Minibinder substitutions against ribosomal RNA large subunit methyltransferase H

The target is bacterial ribosomal RNA large subunit methyltransferase H.

Target sequence: MKIQVLKIGRPAHGAYSELSEMFFKRLKGVWKIEETIVKAHASEERAGQEIFSKLGWSTSGQRQDPQHLIVALDERGKELTSPALAAFLQDKIDSSFVKQLTFVIGGPYGLHESVRRQADFCLCLSKGVFPSDMAWIMLWEQLYRASTILRGTGYHHE

The site is mostly helical, with one stretch running from loop residue H13 to R26 and another from M134 to I149. The 84-residue binder faces it with helices 2 and 3.

Starting binder: NETLEAEYDAALKYLEAQLKIETDPDVRKLIKIAIKATREAKERNRRRSRSGSGPFNDDNLSDLMVVLFLIFLVIRRAAFVNNQ

Predicted structure:
């Protein structure tokens, strides 16, 4: 299973780029993982053109592949503990049905409505509202934590 | 008067102390990134003060937000099982 982290818009601070690179390098040894950054657009049509092809959707924004799961980061989504996120990832890896799992982080104009509506899951990383760059780094950090749980460091107490 | 420089100096003191005791290479890298960002923010604050900007202008507040978020990540790593 391939994991994709899809960020809309470039990070505004070099520290965020350094952190994403640190986590990405660590996770490449554990998972088949890629980072994708697409250009942010205020126009919903232009934003769709950047996003849909990266998700394997039609040019009209219709989902095509049931083996490509979409997880949208959304403040209204389900909050998962680190062990629950680890269990979710392991379940999808073990199923053999899911070929790709894409996490979508919205940009400065928010999450594209077609993505929010059609995502298989909406994930909330924290009850607090975070700017998209911070949510992006929190996702990387949570994926790293999930990987350490799954590598048999054990699930102890939180 | 006290400035954002005092806040940045307190942040650096905390982060440098954490780096001295941290053994995990990835957490050490996070702390080093936070130290670098905090020093850069401190230097930008100094430059802006010399040009007459107040300490709470939008650029200084943006820099402060980044530093506070990085400290938040460093603090959170202490709650992780693999930090024990």
């Amino acid at each position: 299973m391939k994991i994709q982290v899809l960020k809309i818009g470039r990070p505004a601070h070099g520290a965020y780029s350094e952190l994403s690179e640190m986590f990405f390098k660590r996770l490449k040894g554990v998972w088949k993982i890629e980072e994708t950054i697409v250009k942010a657009h205020a126009s919903e049509e232009r934003a769709g053109q950047e996003i849909f092809s990266k998700l394997g959707w039609s040019t009209s924004g219709q989902r095509q592949d049931p083996q490509h799961l979409i997880v949208a980061l959304d403040e209204r989504g389900k909050e998962l503990t680190s062990p629950a996120l680890a269990a979710f990832l392991q379940d999808k890896i073990d199923s053999s049905f899911v070929k790709q799992l894409t996490f979508v982080i919205g940009g400065p104009y928010g999450l594209h409505e077609s993505v929010r509506r059609q995502a298989d899951f909406c994930l909330c990383l924290s009850k607090g509202v975070f700017p998209s760059d911070m949510a992006w780094i929190m996702l990387w950090e949570q994926l790293y934590r999930a990987s350490t749980i799954l590598r048999g460091t054990g699930y102890h107490h939180e | 008067n006290e400035t954002l420089e005092a806040e940045y100096d307190a942040a650096l003191k905390y982060l440098e102390a954490q780096l001295k005791i941290e053994t995990d290479p990835d957490v050490r890298k996070l702390i080093k990134i936070a130290i670098k960002a905090t020093r850069e923010a401190k230097e930008r604050n100094r430059r802006r003060s010399r040009s007459g900007s107040g300490p709470f202008n939008d650029d200084n507040l943006s820099d402060l937000m980044v530093v506070l978020f990085l400290i938040f990540l460093v603090i959170r790593r202490a709650a992780f099982v693999n930090n024990q």

All structures and binding effects here are computed, with no experimental measurements. Each mutant is made from, and compared with, the best design so far, called the template. Substitutions are always in the binder.

Mutant 1. D26→A/V66→M/R76→M is predicted to impair binding. Binder D26 gives up a salt bridge to target R26 and a hydrogen bond to Y144, and position 76 loses its salt bridge to target E141. M66 keeps the valine's packing against target H13 and Y16, and the pose shifts. The lost polar contacts are a plausible cost, though no substitution is isolated.

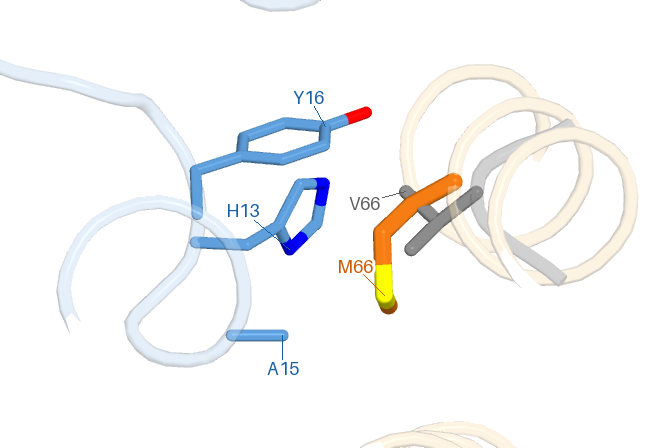
V66→M beside target H13, A15 and Y16, with the old side chain gray, the new one orange and target residues blue. Here and below, any dashes link polar atoms that lie close in one sampled model; the text counts only contacts that most of the models share.

Mutant 2. A37→G/D59→A/R76→N is far inferior by the score, and the complex cannot be modelled reliably. In the template, A37 only grazes target H13 and A15, D59 has no lasting contact, and R76 pairs with target E141. Losing that pair or loosening helix 2 with glycine could each contribute.

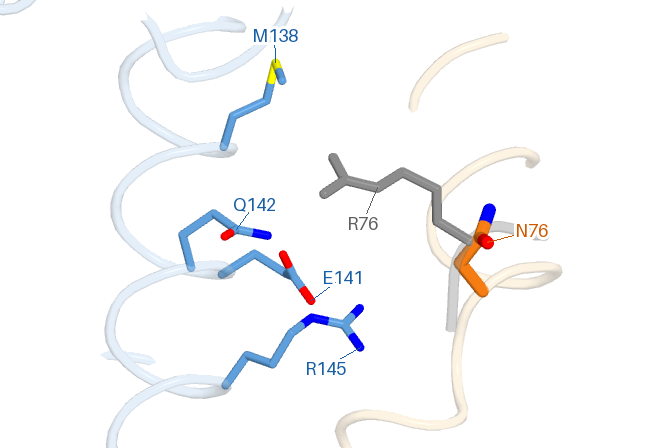
R76→N with target M138, E141, Q142 and R145.

Mutant 3. I33→L/F69→W is expected to be a much weaker binder, with no dependable pose. Template I33 rests on target A15, E18 and L19, while F69 sits among Y16, M134, I137 and M138. Both replacements remain hydrophobic, which suggests that shape or size matters at one or both positions.

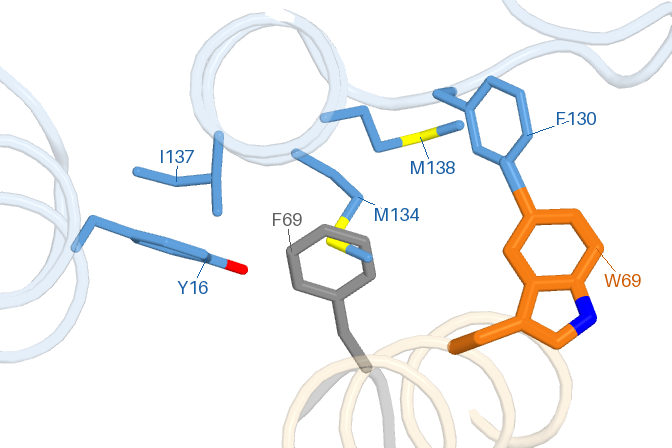
F69→W among target Y16, F130, M134, I137 and M138.

Mutant 4. L70→I/R76→M/F80→S is predicted to impair binding severely, and its placement is uncertain. L70 lies at the fringe of target A15 and L19. The other two substitutions remove the charge paired with target E141 and the ring lying on R145, so this end of helix 3 may lose its hold.

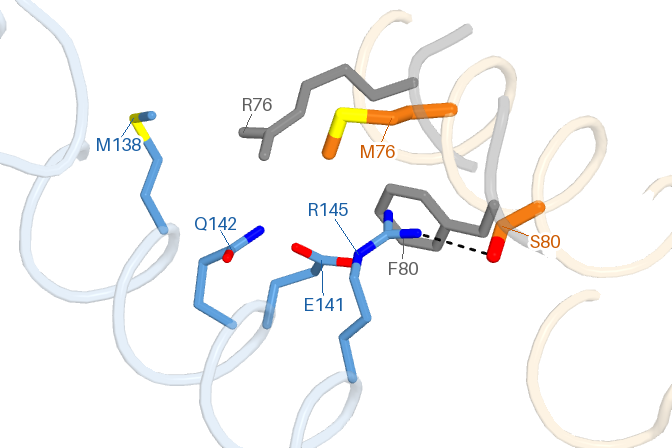
R76→M/F80→S near target M138, E141, Q142 and R145.

Mutant 5. K36→N/F80→L is inferior by the score. Neutral, shorter N36 drops the salt bridge to target E18, and L80 only brushes target R145, where the phenylalanine was packed. A new contact between binder R77 and target Y155 apparently fails to compensate.

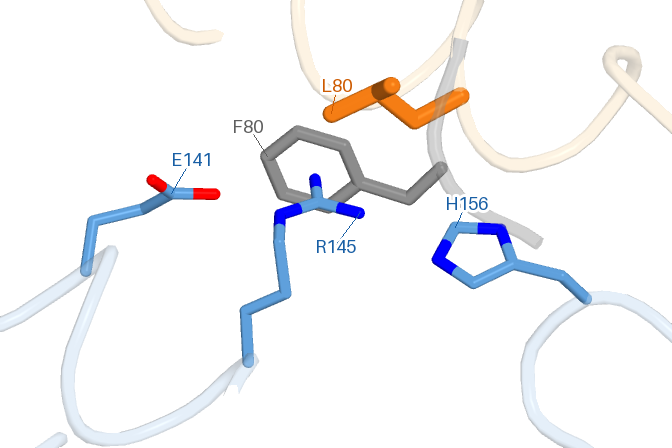
F80→L with target E141, R145 and H156.

Mutant 6. L30→V/V66→M is expected to be a stronger binder. On helix 2, V30 retains the packing on target L19 and adds M22. On helix 3, M66 covers target H13 and Y16, and binder S62 gains hydrogen bonds to H13. Those bonds also accompany M66 in mutant 1, hinting that the flexible methionine lets this region settle, although the gain may come from either substitution. This becomes the template.

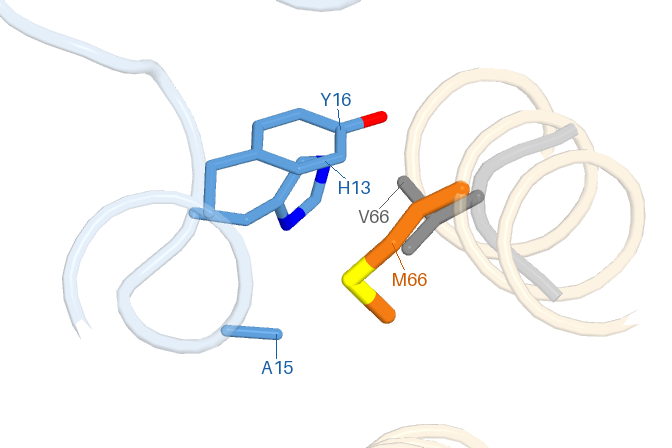
V66→M against target H13, A15 and Y16.

Mutant 7. E7→F/R76→N/R77→L is predicted to improve binding. Position 7, on helix 1, stays off the interface. Position 76 trades its salt bridge with target E141 for a hydrogen bond to R145 involving backbone, and no longer holds a positive charge near that arginine. L77 packs on target E141 and Y144, where R77 had no stable partner. In the shifted pose, binder L73 gains packing on target L19 and E141, and F80 on R145. Nonpolar contact seems able to replace the salt bridge, so R76→N, also present in mutant 2, is not harmful in every setting. All three substitutions carry forward.

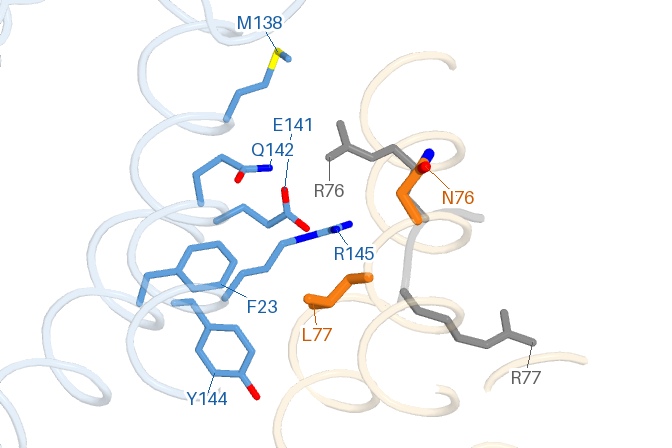
R76→N/R77→L with target F23, E141, Y144 and R145.

Mutant 8. L73→M/L77→R is far inferior by the score. M73 keeps target L19 but exchanges E141 for F23 and I137, and the restored R77 makes no lasting contact. Binder N76 and F80 both lose target R145, with F80 moving onto F23 and Y144. The two leucines probably help seat helix 3, though their roles are not separated.

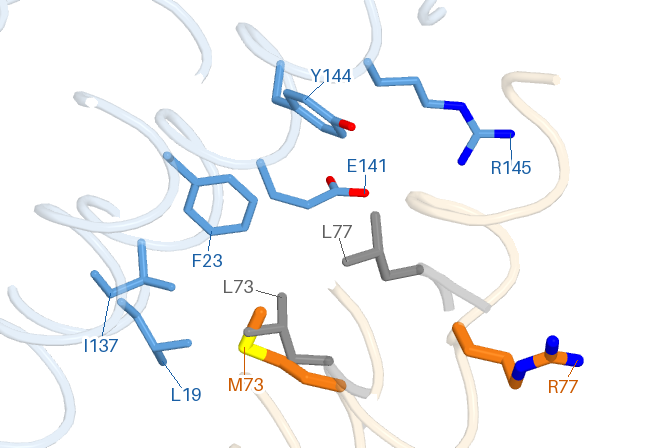
L73→M/L77→R among target L19, F23, I137, E141 and Y144.

Mutant 9. E5→D/M65→E leaves predicted binding about the same. Position 5 is away from the target, and position 65 now only skims target M134 with either side chain, which may explain why a charge is tolerated. The template stays.

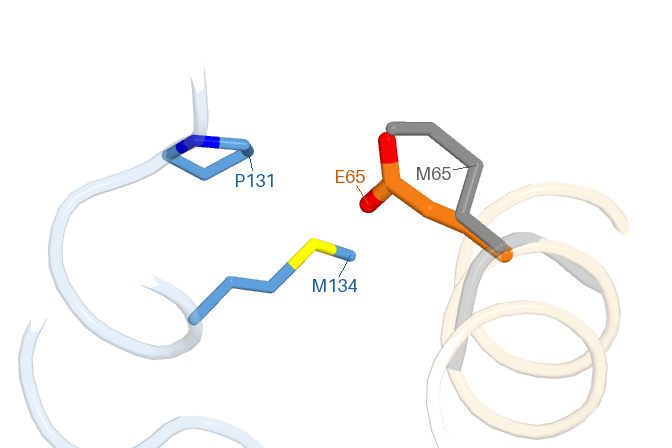
M65→E near target P131 and M134.

Mutant 10. A37→I/F80→N is expected to be a much weaker binder. The larger I37 reaches target H13 and Y16, while N80 leaves R145, T148 and I149 for Y155. The pose shifts, breaking the contacts of binder D26 with target Y144 and binder K29 with target M22. The added packing at 37 may displace the binder, the missing ring may release it, or both.

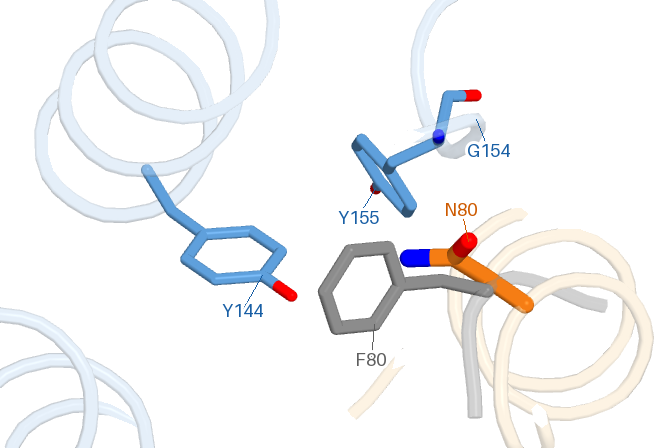
F80→N near target Y144, G154 and Y155, with the old binder laid onto the new pose.

Mutant 11. K13→P/D24→H/K32→R is level with the template by the score and is not kept. Binder positions 13 and 32 have no persistent target contact, and loop position 24 just grazes target Y144 before and after. Proline usually strains a helix, so its apparent tolerance in helix 1 deserves caution.

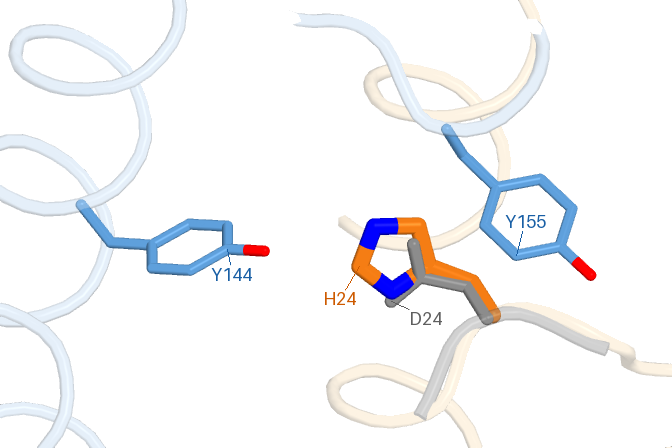
D24→H near target Y144 and Y155.

Mutant 12. I33→N/L70→F/F80→D is predicted to impair binding greatly, and no trustworthy pose emerges. Polar groups replace the side chains packed on target A15, E18 and L19 and on R145, T148 and I149, while position 70 grows bulkier. Aspartate could in principle pair with target R145, but nothing here suggests a rescue.

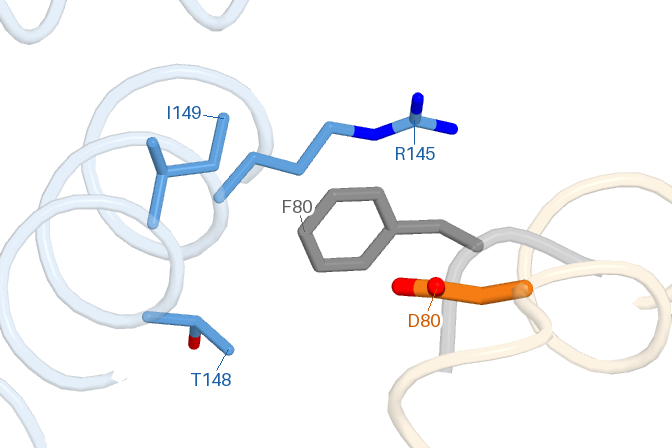
F80→D beside target R145, T148 and I149, with the mutant laid onto the template's pose.

Mutant 13. F69→T/L77→N is far inferior by the score. Small T69 still touches target Y16 and M134 but no longer reaches I137 or M138. N77 swaps packing on target E141 and Y144 for a hydrogen bond to R145, and binder F80 loses target T148. One hydrogen bond seems a poor return for so much nonpolar contact.

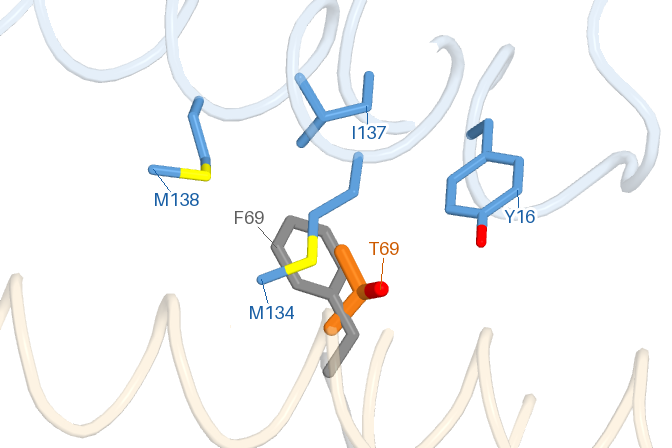
F69→T among target Y16, M134, I137 and M138.

Mutant 14. With D24→H/K29→A, expected binding is essentially unchanged. H24 again stays at the edge of target Y144, and A29 packs on target M22 as the lysine did. That contact apparently needs neither length nor charge. The template is retained.

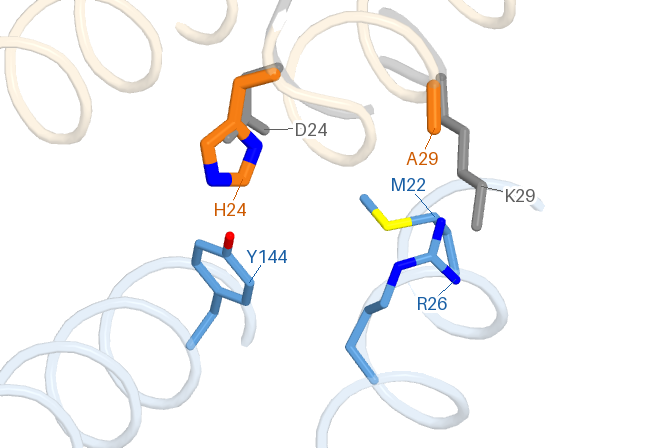
D24→H/K29→A with target M22, R26 and Y144.

Mutant 15. A37→G/S51→A makes little difference by the score and is not adopted. Position 37 remains in marginal contact with target A15, and position 51 has no steady partner. Glycine is tolerated on this template, making it a less likely sole cause of the result in mutant 2.

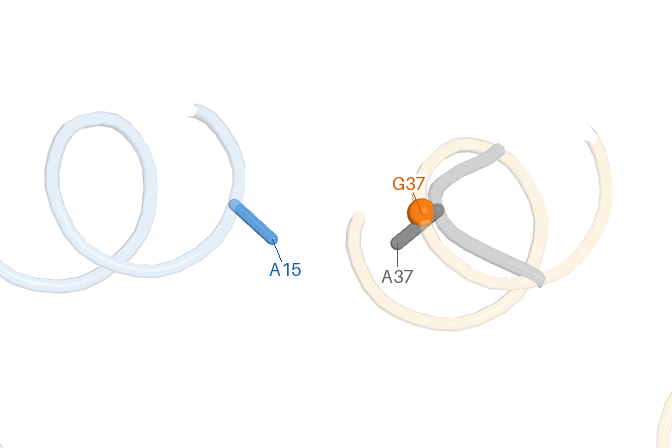
A37→G beside target A15.

The best design is mutant 7, carrying E7→F/L30→V/V66→M/R76→N/R77→L. It has a confidently modelled interface and is predicted to bind far better than the starting design.

Final binder: NETLEAFYDAALKYLEAQLKIETDPDVRKVIKIAIKATREAKERNRRRSRSGSGPFNDDNLSDLMMVLFLIFLVINLAAFVNNQ

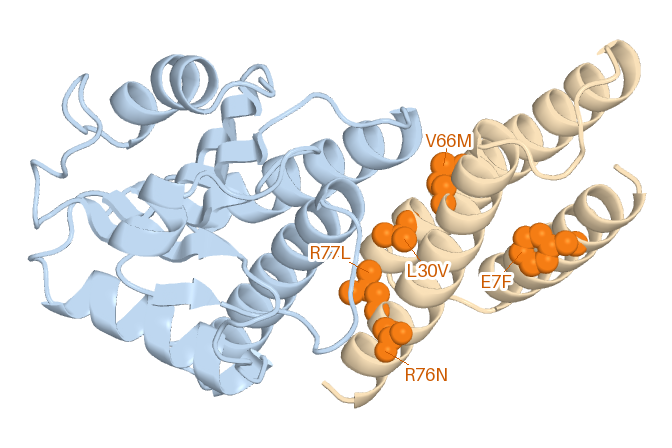
The whole final complex, with the target pale blue, the binder pale orange and side chains that differ from the start as orange spheres.

The predictions favor a largely nonpolar face across two helices. On helix 3, that means phenylalanine at 69 for target Y16, M134, I137 and M138, and another at 80 for R145, T148 and I149. Between them, leucines at 73 and 77 cover target L19, E141 and Y144, while methionine at 66 lies on H13 and Y16. On helix 2, branched V30 and I33 cover target A15, L19 and M22.

The favored polar contacts pair binder D26 with target R26 and Y144, K36 with target E18, S62 with target H13, and a neutral N76 with target R145. Binder positions 24, 29 and 65 appear permissive. The predictions argue against replacing either interface phenylalanine, putting polar residues at 33 or 77, adding bulk at 37, or removing the charges at 26 and 36. Each of these preferences rests on mutants with several substitutions, so the contribution of any single position remains an inference.